Substitutions in a nanobody against a bacterial pyrophosphohydrolase

An aspartate in a helical cluster of acidic side chains is the landmark of this site, with tyrosines and loops nearby. The target is guanosine-3',5'-bis(diphosphate) 3'-pyrophosphohydrolase from Undibacterium, and the binder is a 114-residue nanobody.

Target sequence: MSTLEKALATASQAHAGRIGEDGEAEVLHPIRVMLRLSDDEERQTALLHDTIEDGGMTAIELRAAGFSERIIEAVETLTGRPNETYDDYIRRVLLVPLAARVKRADVEEHASVVAQMPVNAEQQERMGNYERARIALSQA

Starting nanobody: QVQLVESGGGLVQAGGSLRLSCAASGSIIKNANMGWYRQAPGKQRELVAAIKWHGGIKYADSVKGRFTLSRDNAKNTVYLQMNSLKPEDTAVYYCNVKAGANYWGQGTQVTVSS

Co-folded model of the target and the binder:
């Protein structure tokens, strides 16, 4: 059905022309998250995990591209919602095992990037969020 | 309902600087994604810079190193510091707040003369 190559192409298009917080192409983040995983379904989900939040895509468009309902459900779960604290977001992500496994890798990648950034109150708060998430997600 | 008030646009010579601000008021949802888009005549609206609800910042490749986005959560305000401006930065700049729905400002003109 869907392939890793299809997910990579989709992510590349969705993230094109943008630079992430580490100064590198935005698409490198989902690629690095994917590389922390070995399962094919997890890897496709990791490549796609920000396509709705950052890439301007919808679940309908992901379905039209041929991705499975399991992958689409996980991507939707990984997408933030209004009025949701980070801790509540993680609790919701934990309810979907595929999403939880991808989020664990995502948190590790984000933490490694933020650790190299200048220290300020916002970055300290982010590191706290990631530490709590890492603990919660390790039980999944 | 969300109201966005943009300020800081204008005419500037190439190499100059401008600082845009966007204050959000009304029924503001905390932890919103906020940022700036721009649209030049005959072009599609494109992302310039955005800050995500959990803190990550994104920039268009074309503005990397020249523009800096910041946010004051207490004032529900996002700022775009634009340095080393080029004629190709000429556009209408729109504030965007995404909090379930997308909210857009009226736009502020930035014109960079050579």
């Amino acid at each position: 059905m869907s392939t890793l190559e299809k997910a990579l192409a989709t992510a590349s298009q969705a993230h094109a022309g943008r630079i992430g917080e580490d100064g590198e192409a935005e698409v490198l983040h989902p690629i690095r998250v994917m590389l922390r995983l070995s399962d094919d379904e997890e890897r496709q989900t990791a490549l796609l995990h920000d396509t709705i939040e950052d890439g301007g895509m919808t679940a309908i468009e992901l379905r039209a591209a041929g991705f499975s309902e399991r992958i689409i459900e996980a991507v939707e779960t990984l997408t933030g919602r209004p009025n949701e604290t980070y801790d509540d977001y993680i609790r919701r992500v934990l309810l979907v095992p595929l999403a939880a496994r991808v989020k664990r890798a995502d948190v590790e990648e984000h933490a490694s990037v933020v650790a190299q950034m200048p220290v300020n109150a916002e970055q300290q708060e982010r590191m706290g969020n990631y530490e709590r998430a890492r603990i919660a997600l390790s039980q999944a | 309902q969300v109201q966005l008030v943009e300020s800081g646009g204008g005419l500037v010579q190439a190499g100059g600087s401008l600082r845009l601000s966007c204050a959000a008021s009304g029924s503001i949802i905390k932890n919103a994604n906020m940022g700036w888009y721009r649209q030049a005549p005959g072009k599609q609206r494109e992302l310039v810079a955005a800050i995500k609800w959990h803190g990550g910042i994104k920039y268009a490749d074309s503005v990397k190193g020249r523009f800096t986005l910041s946010r004051d959560n207490a004032k529900n305000t996002v700022y775009l510091q634009m340095n080393s401006l080029k004629p190709e930065d000429t556009a209408v700049y729109y504030c965007n707040v995404k909090a379930g729905a997308n909210y857009w400002g009226q736009g502020t003109q930035v014109t960079v003369s050579s």

Numbering is sequential along each chain, not by an antibody scheme. The aspartate is target Asp54, initially paired with Lys52 and Lys58 of the binder's CDR2 loop. All structures and outcomes here are computed, not measured. Each design is built on and compared with the best so far, the incumbent. Substituted residues are always the binder's, and the residues they touch are the target's.

1. Binder His54, in CDR2, rests against target Tyr86. How does tyrosine in place of His54 alter recognition of the target? Prediction: Recognition is about the same. The new ring lies against target His110 instead, apparently trading one contact for a comparable one. The starting design remains the incumbent.

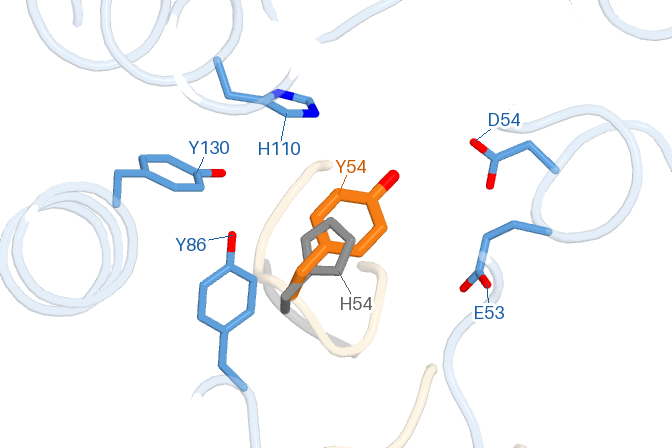
Tyrosine in place of His54 near target Tyr86 and His110, with the old side chain gray, the new one orange and target residues blue. The close-ups each come from a single predicted structure, whose polar contacts are dashed; the description keeps to bonds found in a majority of the models.

2. Lys58 leans on target Glu26 and forms a salt bridge with Asp54. What does threonine in place of Lys58 do to modelled affinity? Prediction: Raises it. Thr58 gives up the salt bridge but hydrogen-bonds to Glu26 and the backbone of Ile19. A short hydroxyl side chain probably fits this spot better than a long, flexible one. This design becomes the incumbent.

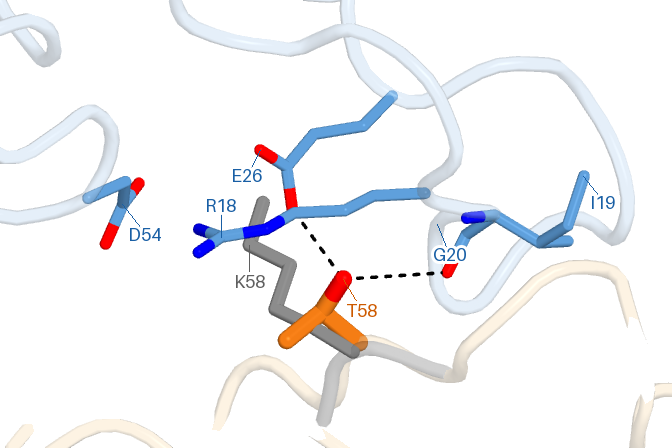
Threonine in place of Lys58, with target Ile19, Glu26 and Asp54.

3. Met34 in CDR1 has no lasting target contact, Thr58 bonds to Ile19 and Glu26, and Ala99 in CDR3 grazes Pro82. With proline in place of Met34, tyrosine in place of Thr58 and lysine in place of Ala99, would the binder be expected to bind less well? Prediction: Yes, far less well. No reliable pose emerges. Proline may disturb the fold, or tyrosine may crowd the threonine's niche. Thr58 stays, and the others revert.

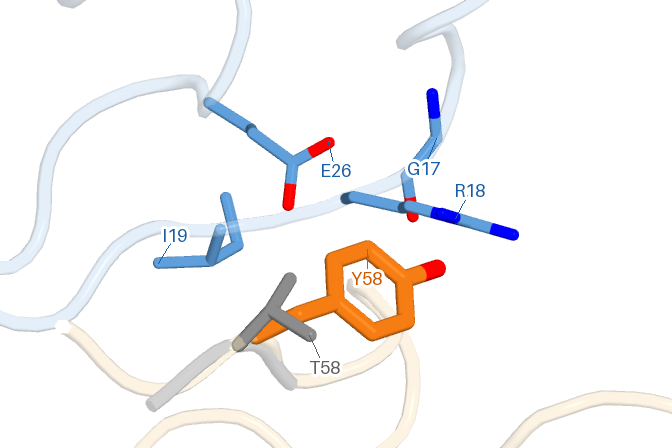
Tyrosine in place of Thr58, laid onto the incumbent's pose beside target Arg18, Ile19 and Glu26.

4. Trp53 hydrogen-bonds to target Glu53 and lies against Gly80, Tyr86 and Tyr89. Thr58 holds Ile19 and Glu26, while Asn102 has no steady partner. Are phenylalanine in place of Trp53, glutamate in place of Thr58 and aspartate in place of Asn102 together expected to enhance or reduce affinity? Prediction: To reduce it greatly. The complex cannot be modelled with confidence. Added negative charge plausibly suits this acidic site poorly, especially beside Glu26. The incumbent stands.

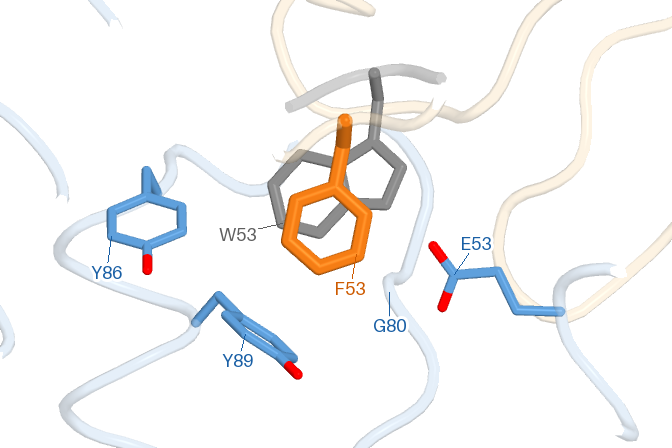
Phenylalanine in place of Trp53, with target Glu53, Gly80, Tyr86 and Tyr89.

5. Lys30 has no steady contact, Ile57 pairs backbone to backbone with target Glu21, and Thr58 bonds to Ile19 and Glu26. How do serine in place of Lys30, methionine in place of Ile57 and isoleucine in place of Thr58 alter recognition? Prediction: Recognition worsens. The placement is uncertain. Isoleucine branches like threonine but lacks its hydroxyl, which may be part of the cost. None of these is kept.

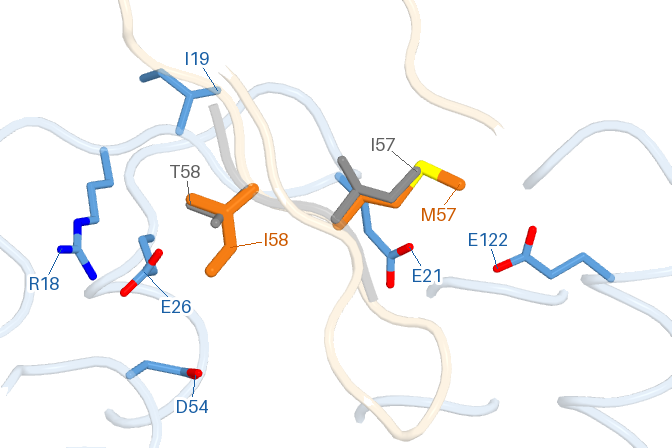
Isoleucine in place of Thr58 and methionine in place of Ile57, near target Ile19, Glu21 and Glu26.

6. Trp53 touches target Glu53, Gly80, Tyr86 and Tyr89. His54 rests on Tyr86 and bonds through its backbone to Arg126, and Gly56 skims Glu21 and Arg126. What do leucine in place of Trp53, tyrosine in place of His54 and arginine in place of Gly56 do to modelled affinity? Prediction: Raise it greatly. Leu53 sits against Gly80, while Tyr54 contacts Thr85, Tyr86 and Tyr89 and hydrogen-bonds to the Glu84 backbone. Arg56 forms salt bridges with Asp50 and Asp54 and lies along His110. Binder Lys52 also pairs with Glu26, and binder Ile29 meets Asn83. Arginine suits the acidic cluster, and the smaller leucine may make room for a tyrosine that gained nothing alone, though the credit cannot be divided. This is the new incumbent.

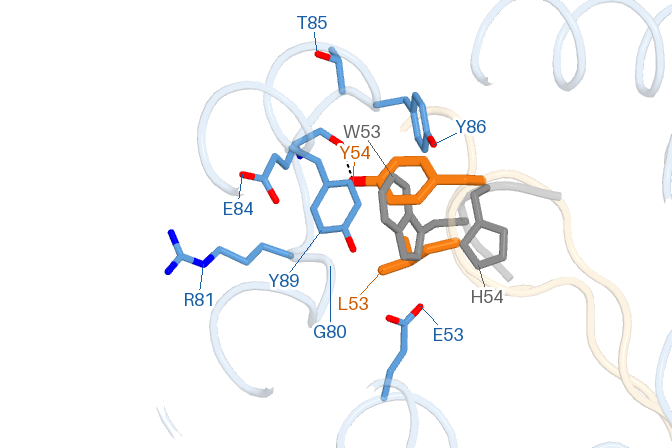
Tyrosine in place of His54 and leucine in place of Trp53, with target Gly80, Glu84, Thr85, Tyr86 and Tyr89.

7. Met34 has no steady contact, Ile51 brushes target Glu122, and Ala99 brushes Pro82. With alanine in place of Met34, tyrosine in place of Ile51 and lysine in place of Ala99, would the binder be expected to bind less well? Prediction: No, it would bind better. Ala34 still has no partner, Tyr51 only grazes Glu122, and Lys99 lightly touches Pro82 and Asn83, while binder Ile29 leaves Asn83. These contacts do not explain the gain. All three substitutions are carried forward.

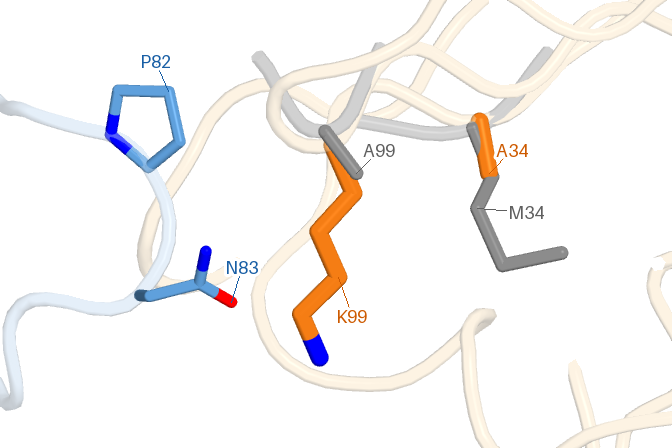
Lysine in place of Ala99 and alanine in place of Met34, with target Pro82 and Asn83.

8. Thr58 bonds to target Glu26, Tyr59 pairs its backbone with that of Ile19, and Gly100 skims Pro82. Are asparagine in place of Thr58, methionine in place of Tyr59 and lysine in place of Gly100 expected to enhance or reduce affinity? Prediction: To reduce it. Asn58 bonds to Glu26 and Asp54, Met59 keeps the backbone pairing, and Lys100 grazes Pro82 and Asn83. However, binder Lys52 loses Glu26 and Ile57 loses its bonds to Glu21, which probably outweighs the additions. The incumbent stands.

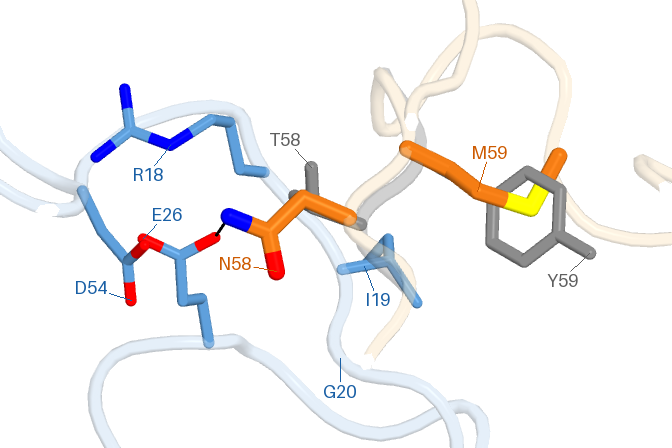
Methionine in place of Tyr59 and asparagine in place of Thr58, with target Ile19, Glu26 and Asp54.

9. Tyr51 grazes target Glu122, Leu53 sits against Gly80 and Arg81, and Gly55 skims Glu21, Glu122 and Arg126. How do arginine in place of Tyr51, phenylalanine in place of Leu53 and glutamine in place of Gly55 alter recognition? Prediction: Recognition worsens sharply. Arg51 pairs with Glu122 but approaches the like-charged Arg126. Phe53 meets Gly80 and Tyr89, and the Gln55 backbone bonds to Arg126. Binder Tyr54 loses Glu84 and Thr85, and Lys52 loses Glu26, suggesting that the added bulk unseats CDR2. The substitutions are dropped.

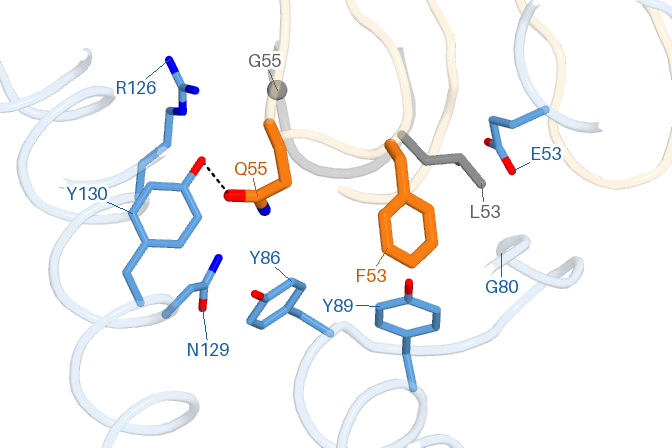
Phenylalanine in place of Leu53 and glutamine in place of Gly55, with target Gly80, Tyr89 and Arg126.

10. Tyr54 engages target Glu84, Thr85, Tyr86 and Tyr89, Tyr59 pairs with Ile19, and Gly100 skims Pro82. What do alanine in place of Tyr54, leucine in place of Tyr59 and lysine in place of Gly100 do to modelled affinity? Prediction: Lower it greatly. No dependable pose is found. Losing the Tyr54 ring and hydroxyl is a likely contributor, though it is not tested alone. The incumbent stays.

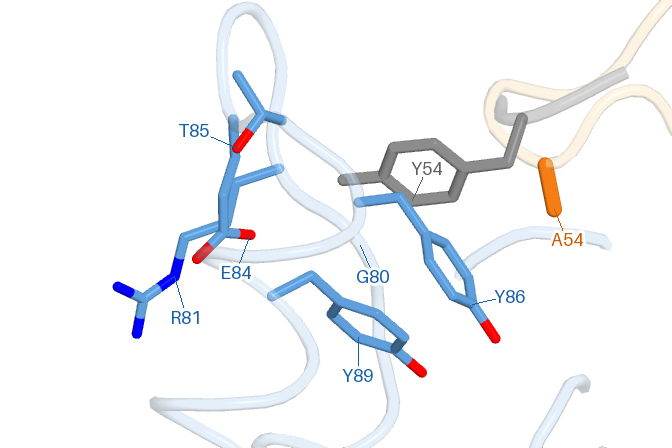
Alanine in place of Tyr54, laid onto the incumbent's pose beside target Glu84, Thr85, Tyr86 and Tyr89.

11. Tyr51 brushes target Glu122, Lys52 forms salt bridges with Glu26 and Asp54, and Gly55 skims Glu21, Glu122 and Arg126. With leucine in place of both Tyr51 and Lys52, and phenylalanine in place of Gly55, would the binder be expected to bind less well? Prediction: Yes, far less well. Leu51 has no steady contact and Leu52 hardly reaches Glu53 and Asp54. Phe55 lies against Glu122, Glu125 and Arg126, but binder Lys30 loses Glu125, Arg56 leaves His110, and Ile57 loses its backbone pairing with Glu21. Hydrophobic contact seems a poor exchange for charge pairing here. Nothing is kept.

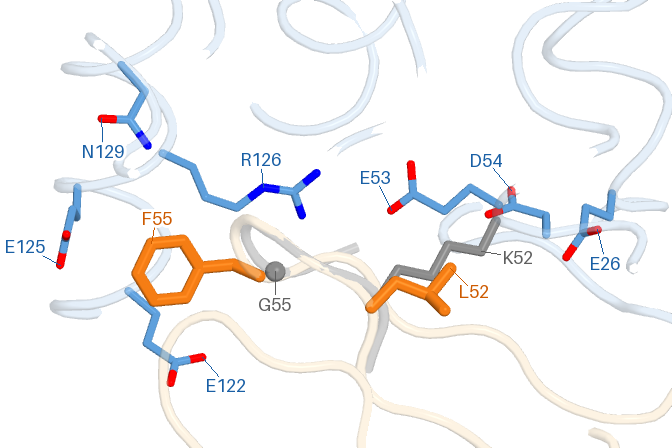
Phenylalanine in place of Gly55 and leucine in place of Lys52, with target Glu26, Asp54, Glu122, Glu125 and Arg126.

12. Tyr54 holds target Glu84, Thr85, Tyr86 and Tyr89, Tyr59 pairs with Ile19, and Lys99 grazes Pro82 and Asn83. Are methionine in place of Tyr54, glycine in place of Tyr59 and glutamine in place of Lys99 expected to enhance or reduce affinity? Prediction: To reduce it greatly. Met54 keeps Tyr86 and Tyr89 but loses Glu84 and Thr85. Gly59 retains the backbone bond and Gln99 bonds to Asn83, while binder Asp61 stops resting on Gly17. Methionine has no hydroxyl to offer, and glycine may loosen the strand. The incumbent remains.

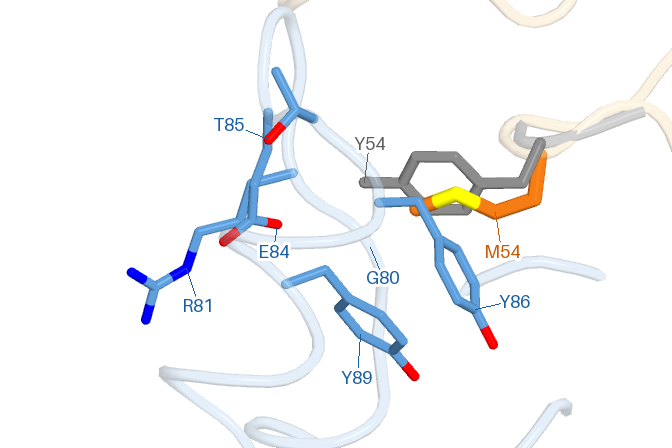
Methionine in place of Tyr54, with target Glu84, Thr85, Tyr86 and Tyr89.

13. Gly55 skims target Glu21, Glu122 and Arg126, Thr58 bonds to Glu26, and Gly100 brushes Pro82. How do glutamine in place of Gly55, asparagine in place of Thr58 and alanine in place of Gly100 alter recognition? Prediction: Recognition worsens sharply. The binder finds no trustworthy placement. Every design replacing Gly55 has fared badly, so the turn may need glycine, although other substitutions always came along. These are discarded.

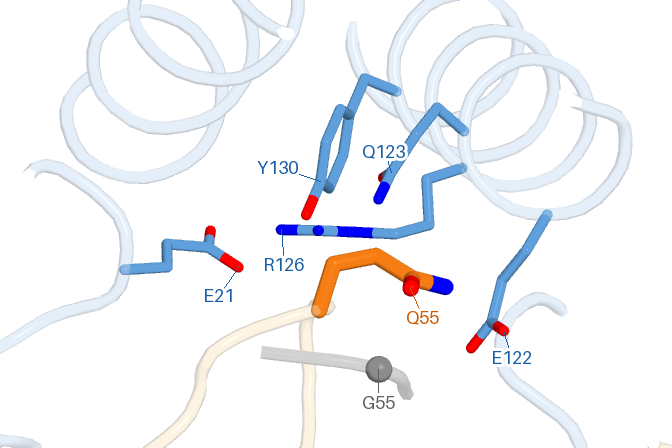
Glutamine in place of Gly55, laid onto the incumbent's pose near target Glu21, Glu122 and Arg126.

14. Asn31, in CDR1, has no lasting target contact. What does aspartate in place of Asn31 do to modelled affinity? Prediction: Nothing meaningful. Asp31 also stays clear of the target, presumably too far away for its charge to matter. The incumbent keeps Asn31.

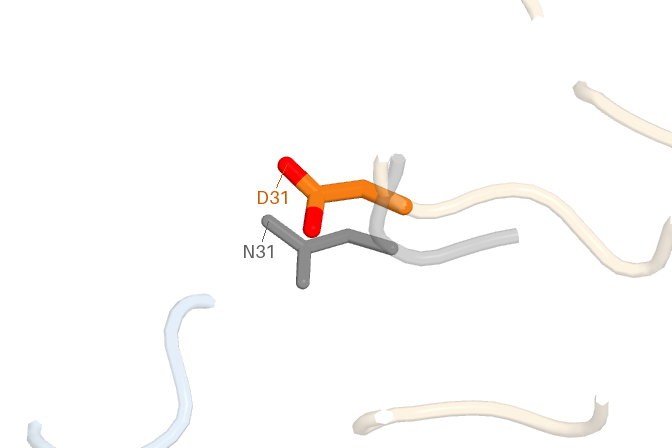
Aspartate in place of Asn31, with no target residue close enough to draw.

15. Leu53 sits against target Gly80 and Arg81. With tryptophan in place of Leu53, would the binder be expected to bind less well? Prediction: Yes, less well. Trp53 touches Glu53, Gly80, Arg81 and Pro82 and hydrogen-bonds to the Gly80 backbone, so the contacts do not explain the decline. The large ring may fit awkwardly beside binder Tyr54. Leucine stays.

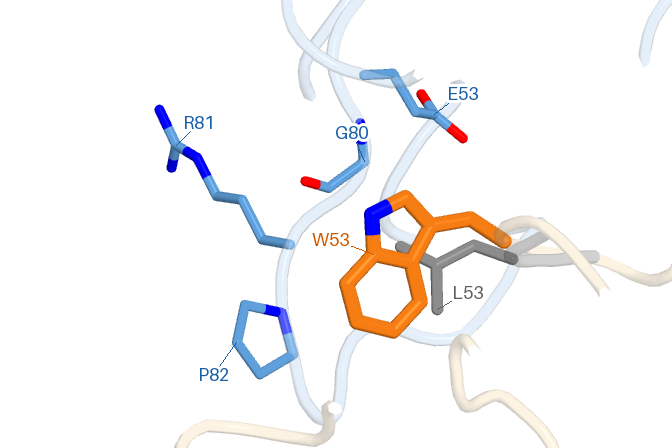
Tryptophan in place of Leu53, with target Glu53, Gly80, Arg81 and Pro82.

The best overall is design 7, with a confidently modelled interface and far better predicted binding than the start. It carries Ala34, Tyr51, Leu53, Tyr54, Arg56, Thr58 and Lys99.

Final nanobody: QVQLVESGGGLVQAGGSLRLSCAASGSIIKNANAGWYRQAPGKQRELVAAYKLYGRITYADSVKGRFTLSRDNAKNTVYLQMNSLKPEDTAVYYCNVKKGANYWGQGTQVTVSS

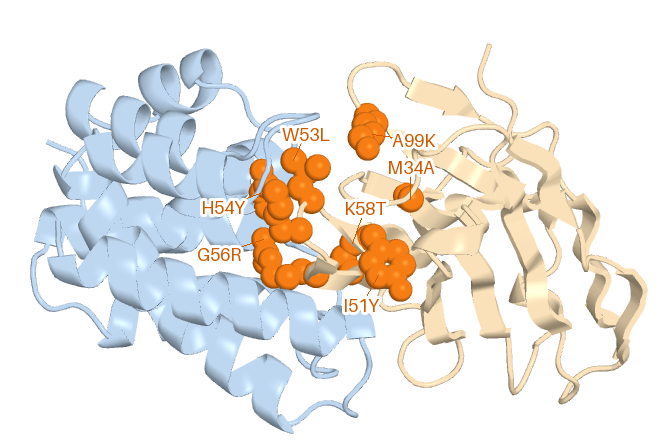
The final complex, with the target pale blue, the binder pale orange and side chains that differ from the start as orange spheres.

The predictions favor an interface carried by CDR2, with positive side chains at binder positions 52 and 56 facing target Glu26, Asp50 and Asp54. They favor leucine over tryptophan at 53, tyrosine at 54 reaching the Glu84 backbone and the target's tyrosines, and the short hydroxyl of Thr58 beside Glu26. The backbones of binder residues 57, 59 and 61 pair with target Glu21, Ile19 and Gly17, while binder Lys30 and Arg71 add salt bridges to Glu125 and Glu122. On evidence mostly from combined substitutions, the predictions argue against side chains at 55, replacing Thr58, removing either tyrosine at 54 or 59, and putting hydrophobic or acidic groups against the acidic cluster.